Changing a minibinder against a Streptosporangium thiamine pyrophosphate-binding protein

The target is a thiamine pyrophosphate-binding protein from Streptosporangium, possibly just one domain of it.

Target sequence: MDVIAARETERTPVLAEEVFAAGYDFITGVPDSHLAGFLSGLAEHPRAADRYLPGTREDNCVALAAGAYLAGATPLVFMKSAGLGTCVDALTSLALVYRVPLVLMVSWAGHDGRDVPHHNVIGGPAPAVLDALGIPVLRCRLADPAQVAERLRAALRTARSSRIPVAVLCAPEGA

Starting binder sequence: RRRRRRRSERLGGFSEKQLEVLEELLEAIDEAIDEHGIVAAYAAFANEVLSVFDELEEIEEEEQ

Folding the sequences together gives this model.
């Protein structure tokens, strides 16, 4: 009987397992409340102790991930969409210039106007900001972990084949 | 060994001066990874990684 196994593949801990299974082996970023389900499952995952290093500034996390990539890792960087503003320099002068295929997992705060005012100003234009930087965007919903996992696999393939950063823009749970 | 092979494939876009800076850092990180694991290594060297990218930019500007 596979009913229990099927239900477990739809839970937050399953997303952390899928991230490692996709080949991501160094995870960094700035924690965000919209990503709490993913991050909670990640913190409980057996591999997190040696694979997960949260940071305090989004731009520093992008730069650290670029260094990890050059050292041979396959990094994932998570953040809220408001953090993209701090990352413009690192994404352009490091990742795009040196063709570093980073994948950004971005929670899309304010995408429908149901967040705090400053998140709504910055979060709503996140796709346009990424497009202006030349960063391809894949979209998903955090309420659908299988979709998130599929997008993260696709983003890694796209980033590596094109040698550019790629963003996965995730609509918050409850949207 | 797999990490070192992936690393060499990834360094093709840097100048000789930039590679000198990068290789010193990456060698230190590599030793730390082997001894303590990935997270401990990057936690120990985070500031150095950030500083190296600033230096790469300076070298790029000088070579322009």
């Amino acid at each position: 009987m596979d009913v229990i196994a099927a239900r477990e593949t739809e839970r937050t801990p399953v997303l952390a397992e899928e991230v490692f299974a996709a080949g991501y082996d160094f995870i960094t970023g700035v924690p965000d409340s919209h990503l709490a389900g993913f991050l909670s499952g990640l913190a409980e995952h057996p591999r997190a102790a040696d694979r997960y290093l949260p940071g305090t500034r989004e731009d520093n996390c992008v730069a650290l991930a670029a260094g990890a990539y050059l050292a041979g890792a396959t990094p994932l960087v998570f953040m809220k969409s408001a953090g993209l503003g701090t990352c413009v320099d690192a994404l352009t002068s490091l990742a795009l210039v040196y063709r570093v295929p980073l994948v950004l997992m971005v929670s899309w705060a304010g995408h429908d106007g149901r967040d705090v005012p400053h998140h709504n100003v910055i979060g709503g234009p996140a796709p346009a900001v990424l497009d202006a930087l030349g960063i391809p965007v894949l979209r998903c919903r955090l309420a659908d972990p299988a979709q998130v996992a599929e997008r993260l696999r696709a983003a890694l393939r796209t980033a590596r084949s094109s040698r550019i950063p790629v963003a996965v823009l995730c609509a918050p749970e409850g949207a | 060994r797999r990490r070192r092979r992936r690393r060499s494939e990834r360094l093709g876009g840097f100048s000789e001066k930039q590679l000198e800076v990068l290789e010193e850092l990456l060698e230190a990180i590599d030793e730390a990874i082997d001894e303590h694991g990935i997270v401990a290594a990057y936690a120990a060297f985070a500031n150095e990684v950030l500083s190296v990218f600033d230096e790469l930019e300076e070298i790029e500007e000088e070579e322009q």

All structures and binding outcomes here are computed predictions rather than measurements.

Computed for R7F/R10N/G37H/I38K: much weaker binding than the starting design. Originally, binder Arg7 rests on target Ala71, Arg10 hydrogen bonds to the backbone of target Tyr69 and Ala73, Gly37 grazes target Asp50, and Ile38 lies against target Phe26 and Arg51. The variant cannot be placed reliably, and no single change can be blamed. The starting sequence remains the working design.

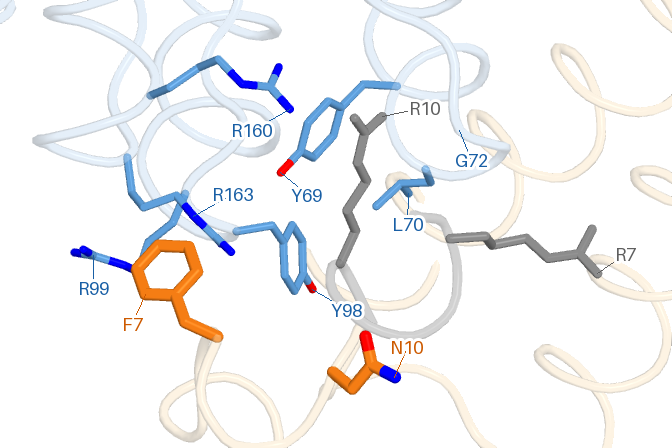
R10N and R7F laid onto the earlier pose near target Tyr69, Leu70 and Gly72, with old side chains gray, new ones orange and target residues blue. Dashes in these pictures mark polar contacts in a single prediction; the text goes by what most predictions agree on, which may be fewer bonds.

Introduced into this binder, G37D is a large predicted setback for binding and is dropped. Binder Gly37 sits in the loop before helix 3, just brushing target Asp50. The variant's position is uncertain, but aspartate could repel that acid or strain a turn that relies on glycine's flexibility.

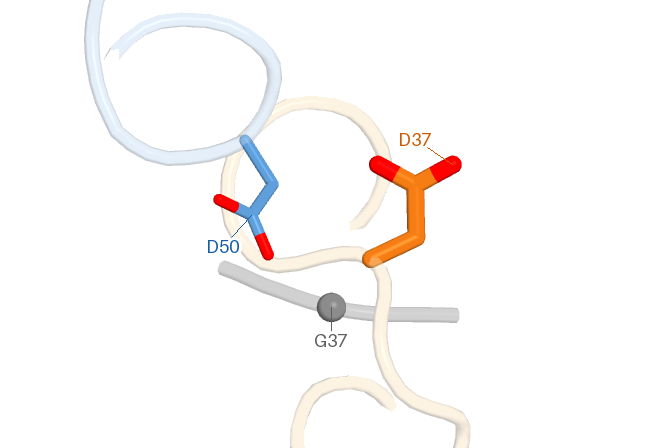
G37D beside target Asp50.

Our model estimates that F53L diminishes binding, so Phe53 stays. This ring on binder helix 3 covers target Ala66, Gly67, Leu70 and Leu94, whereas leucine settles against target Ala63 instead. Binder Tyr42 picks up target Gly67, but a broad ring probably fills this nonpolar patch better than a smaller, branched side chain.

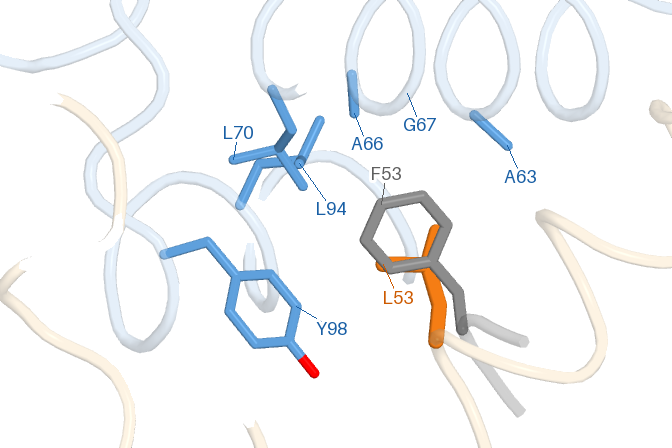
F53L with target Ala63, Ala66, Gly67, Leu70 and Leu94.

For F14S/F53A, the computation gives much weaker binding, and neither change is kept. Binder Phe14, in the first loop, lies against target Leu70 and Tyr98, and binder Phe53 also touches that leucine. No dependable pose emerges, plausibly because removing both rings takes away much of the hydrophobic contact there.

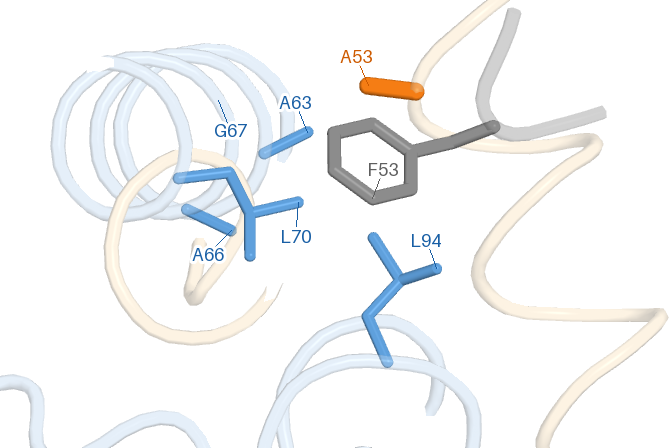
F53A laid onto the earlier pose, near target Ala66, Gly67, Leu70 and Leu94.

V39N/V49T is a predicted setback for binding and is discarded. On binder helix 3, Val39 lies along the target from Asp50 to Leu53, while Val49 only skims target Ala63, Leu64 and Gly67. Both replacements are small and polar, which may suit nonpolar neighbors poorly, but the pose is uncertain and their effects cannot be separated.

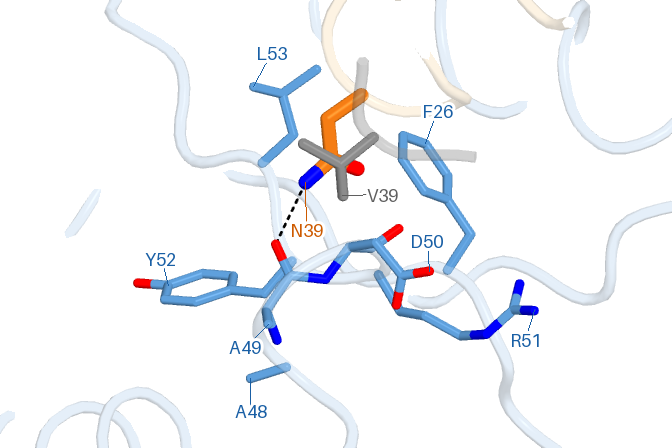
V39N near target Asp50, Arg51, Tyr52 and Leu53.

The model estimates that V49I greatly boosts binding, and this becomes the working design. Where the binder's valine hardly reached the target helix, isoleucine sits against target Leu64, so its extra carbon probably fills a hydrophobic gap. The backbone of binder Val39 also gains a hydrogen bond to target Asp50, while binder Ile38 leaves target Phe26.

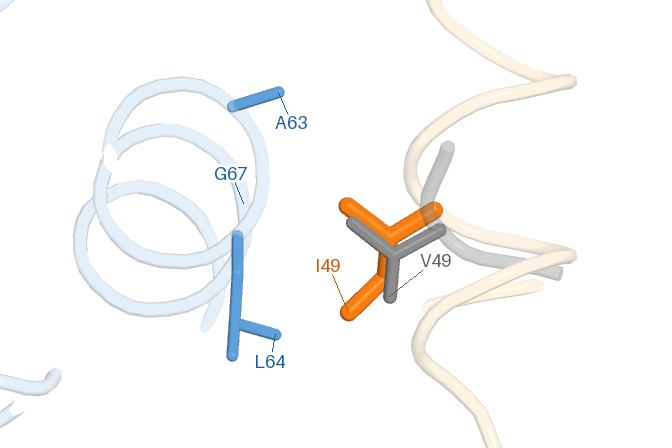
V49I facing target Ala63, Leu64 and Gly67.

Computed for R10K: much weaker binding, so Arg10 stays. From binder helix 1, this arginine lies over target Tyr69 and Gly72 and hydrogen bonds to the backbone of Tyr69 and Ala73. The lysine variant has no reliable placement. Since the charge is preserved, what likely matters is arginine's flat guanidinium group, which can donate hydrogen bonds in several directions.

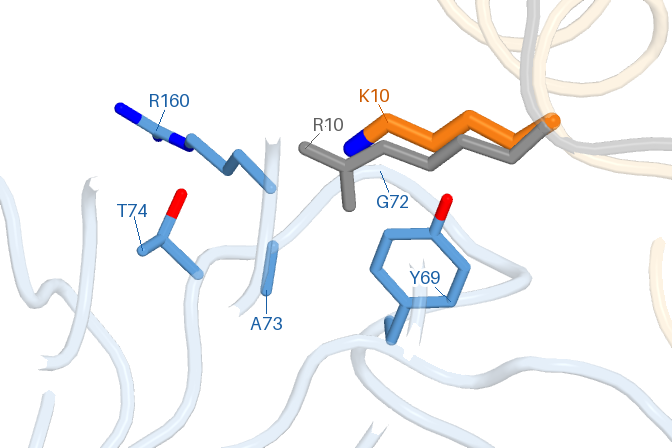
R10K near target Tyr69, Gly72, Ala73 and Arg160.

In this binder, G12E/V39K is a predicted improvement for binding, and both changes join the working design. Binder loop position 12 makes no lasting target contact either way. Lys39 keeps valine's contacts with target Asp50, Tyr52 and Leu53, gives up Arg51 and adds a backbone-to-backbone hydrogen bond with Asp50. Binder Leu50 also reaches target Leu64, and binder Phe53 and Leu56 reach target Tyr98. Positive charge near Asp50 may help, but no salt bridge appears and neither change is tested alone.

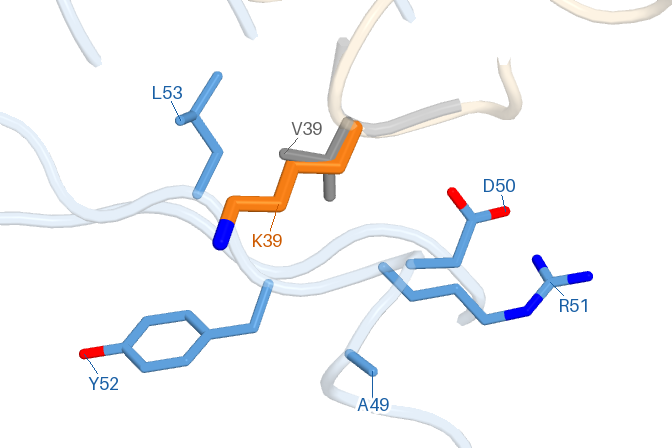
V39K alongside target Asp50, Arg51, Tyr52 and Leu53.

By our model's estimate, F14Y/A43R/A46V/F53Y sharply diminishes binding, so it is set aside. Binder Tyr14 still touches target Leu70 and Tyr98, Arg43 still touches target Leu53, and Val46 loses alanine's faint contact with target Leu64. Binder Tyr53 hydrogen bonds to the backbone of target Ala66 but leaves Gly67. Binder Leu11 and Leu50 lose target Leu70 and Leu64 respectively, suggesting that the added bulk disturbs the fit despite the new hydrogen bonding.

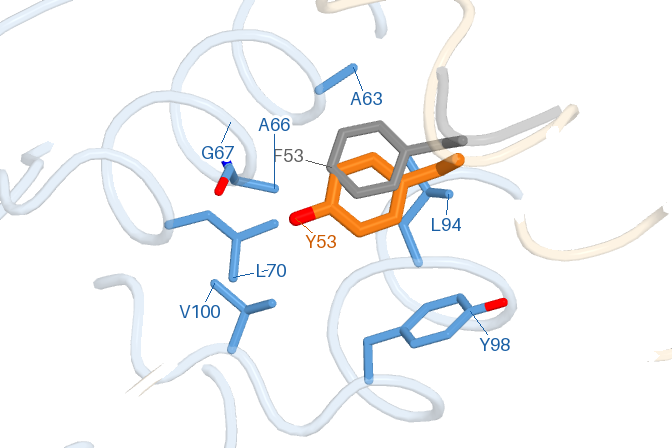
F53Y among target Ala66, Gly67, Leu70, Leu94 and Tyr98.

For G13F, computed binding is essentially unaltered, and the change is not adopted. Glycine in this binder loop makes no steady contact, whereas phenylalanine lies against target Tyr98 and Arg99. Binder Gln18 gains a hydrogen bond to Tyr98, but binder Phe53 loses that residue and Leu50 loses target Leu64, so gains and losses may cancel.

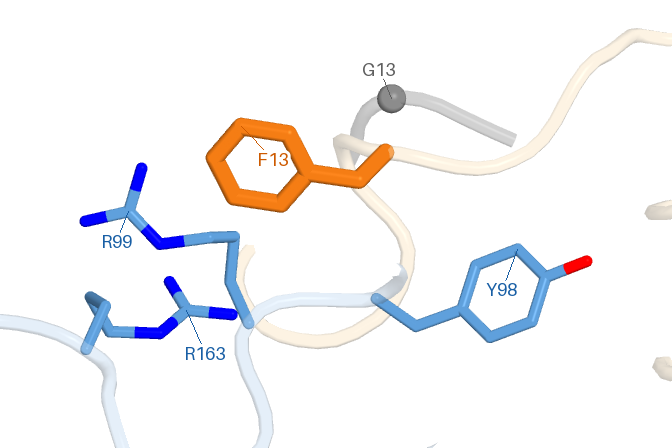
G13F with target Tyr98, Arg99 and Arg163.

Introduced together, E9G/G13F/L50N/E60R is a predicted improvement for binding and becomes the working design. Binder Gly9 grazes target Arg163, which glutamate did not, and Phe13 again meets target Tyr98 and Arg99. On binder helix 3, Asn50 only brushes target Asn60 and Ala63, giving up leucine's closer fit, while Arg60 rests on target Val97, which glutamate merely skimmed. Binder Leu22 gains target Leu70 and Tyr42 gains target Leu64, though Phe53 and Leu56 lose target Tyr98. G13F alone was neutral, so the gain seems to need at least one of its companions.

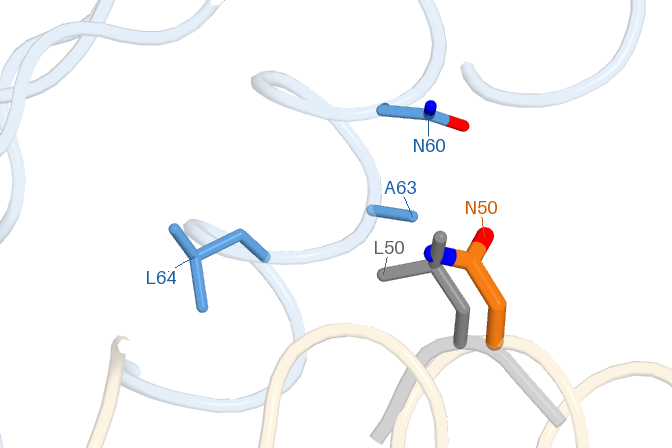
L50N near target Asn60, Ala63 and Leu64.

Our model estimates that Q18L/R60Q greatly diminishes binding, and the working design stands. Gln18, on binder helix 2, touches and hydrogen bonds to target Tyr98, and binder Arg60 rests on neighboring target Val97. Leucine cannot form that bond and glutamine has less reach than arginine. Either could matter, but the variant is not placed with confidence.

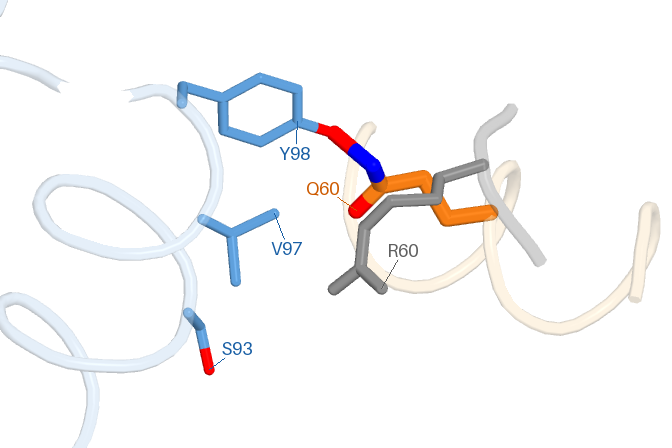
R60Q near target Ser93, Val97 and Tyr98.

Computed for R7E/R10Y/F13Y/K39E: much weaker binding, so none is kept. Binder Glu7 loses arginine's contacts with target Leu70 and Ala71. Binder Tyr10 touches target Leu70 but lacks the hydrogen bonds to the backbone of target Tyr69, Gly72 and Ala73. Binder Tyr13 keeps the earlier ring's contacts and adds target Arg163, while Glu39 retains the backbone bonds to target Asp50 but loses Tyr52 and puts acid near acid. Given R10K, losing Arg10 is a likely contributor.

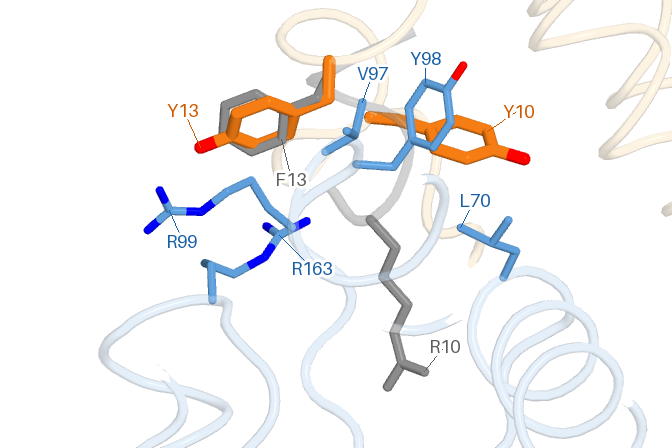
R10Y and F13Y near target Leu70, Tyr98, Arg99 and Arg163, with the old binder laid onto the new pose.

R7V/F14L/A43I/L56F is a large predicted setback for binding and is dropped. Binder Val7 no longer reaches target Leu70 or Ala71, and Leu14 keeps target Tyr98 but loses Leu70. Binder Ile43 touches target Leu53 as alanine did, and Phe56 presses on Tyr98, which leucine only grazed. Uncovering Leu70 may outweigh that gain, though the changes are not separated.

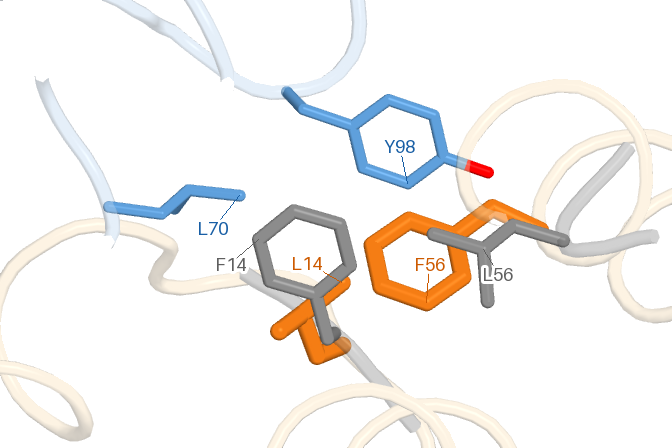
F14L and L56F with target Leu70 and Tyr98.

The model estimates that E27D/N47S does not appreciably change binding, and it is not carried forward. These positions, on binder helices 2 and 3, make no lasting target contact before or after. Binder Arg7 comes away from target Leu70 and Ala71, which suggests that its contacts are dispensable.

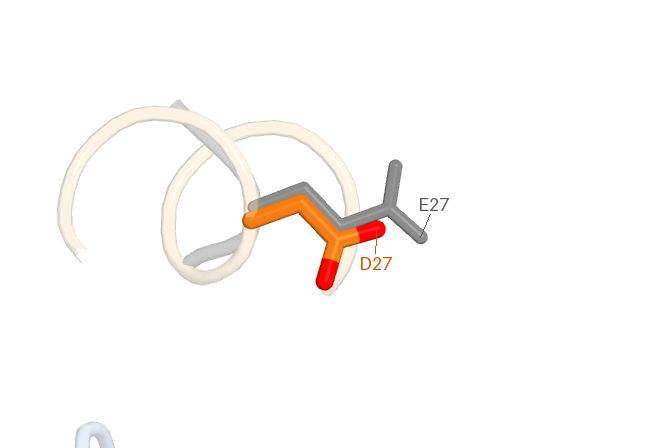
E27D, with no target residue close enough to be drawn.

For F53H/R60V, computed binding is much weaker, and both changes are discarded. Binder His53 hydrogen bonds to target Ser93 and keeps Leu94, but abandons Ala63, Ala66, Gly67 and Leu70. Binder Val60 loses target Val97 and only skims Tyr98. Binder Leu22, Tyr42 and Ile49 also shed contacts with the target helix. The polar ring seems a poor substitute on this hydrophobic patch, although R60V may share the blame.

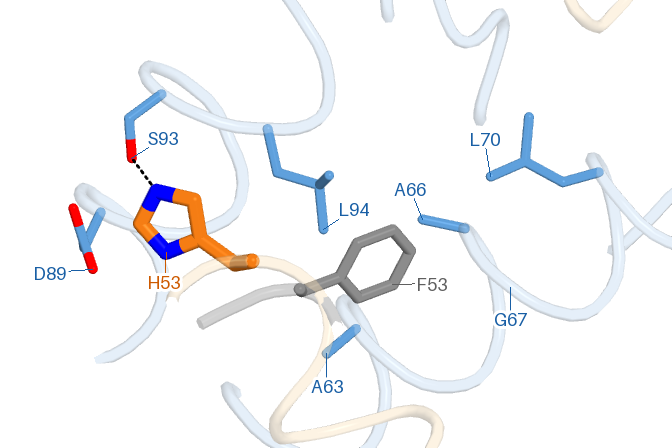
F53H with target Ala66, Leu70, Ser93 and Leu94.

Introduced into this binder, E24P is predicted to be neutral for binding and is not adopted. Neither residue at this position on binder helix 2 steadily touches the target. Binder Arg7 again loses its contacts and Lys39 leaves target Tyr52, without evident cost. Proline usually destabilizes helices, so this result says little about whether the binder would fold as well.

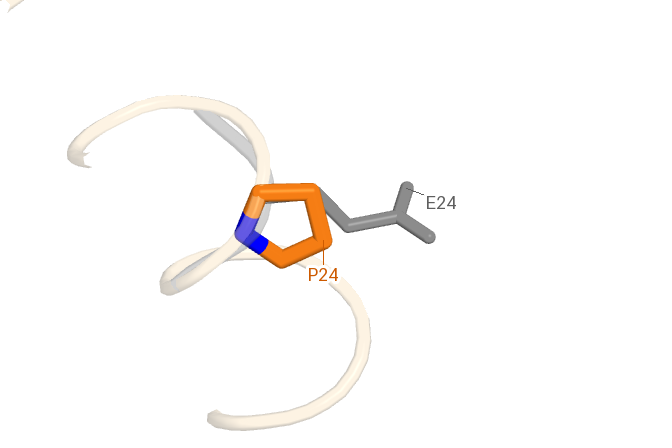
E24P, with no target residue near enough to show.

Our model estimates that R5E/S51A/F53L/E61L diminishes binding, so the working design is unchanged. Binder positions 5, 51 and 61 have no steady target contacts in either form. Binder Leu53 touches target Ala63 and Leu94 but gives up Ala66, Gly67 and Leu70. Binder Arg6 gains a salt bridge to target Asp25, while Arg10 loses its hydrogen bond to target Gly72. F53L is the likeliest cause, since it also lowered predicted binding alone.

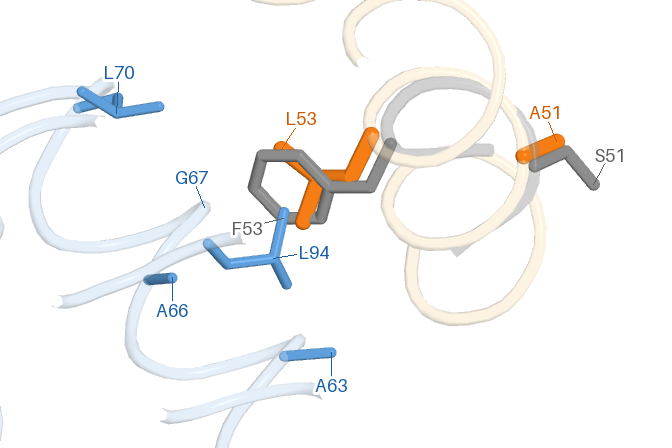
F53L and S51A, with target Ala63, Ala66, Gly67, Leu70 and Leu94.

The best design overall carries E9G/G12E/G13F/V39K/V49I/L50N/E60R. It has a confidently modelled interface and is predicted to bind much more tightly than the start.

Final binder sequence: RRRRRRRSGRLEFFSEKQLEVLEELLEAIDEAIDEHGIKAAYAAFANEINSVFDELEEIREEEQ

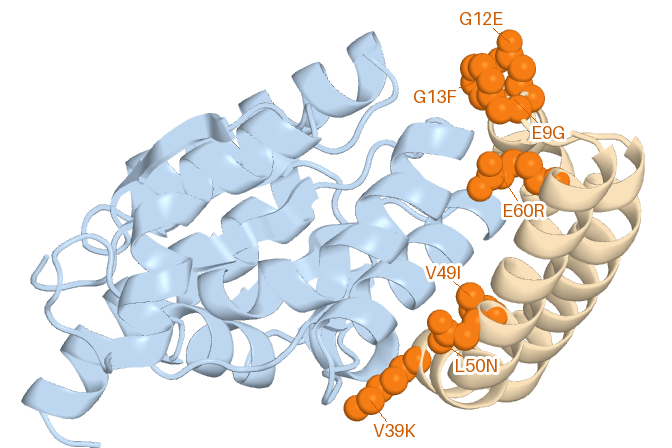
The whole final complex, with the target pale blue, the binder pale orange and side chains that differ from the start shown as orange spheres.

The predictions favor close hydrophobic coverage of the target helix from Ala63 to Ala71. The clearest preferences are isoleucine over valine at binder position 49, against target Leu64, and phenylalanine at 53, across target Ala66, Gly67, Leu70 and Leu94. Binder Leu11, Phe14, Leu22 and Leu26 gather around target Leu70, while binder Tyr42 covers target Phe26, Leu64 and Ala68. Where that target helix ends, the predictions favor arginine at binder position 10, hydrogen bonding to the backbone of target Tyr69, Gly72 and Ala73.

Near target Asp50, they favor glycine at binder position 37 and backbone hydrogen bonds from Ile38 and Lys39. Near target Val97 and Tyr98, the favored arrangement has binder Phe13, Phe14, a hydrogen-bonding Gln18 and a long Arg60. Support for Lys39, Phe14, Gln18 and Arg60 comes only from combined changes, and Phe13 alone is neutral.

The predictions argue against replacing binder Arg10, even with lysine, against aspartate at 37, and against smaller or more polar side chains at 53. An added hydrogen bond or aromatic contact does not ensure better predicted binding when existing nonpolar contacts are lost along the way.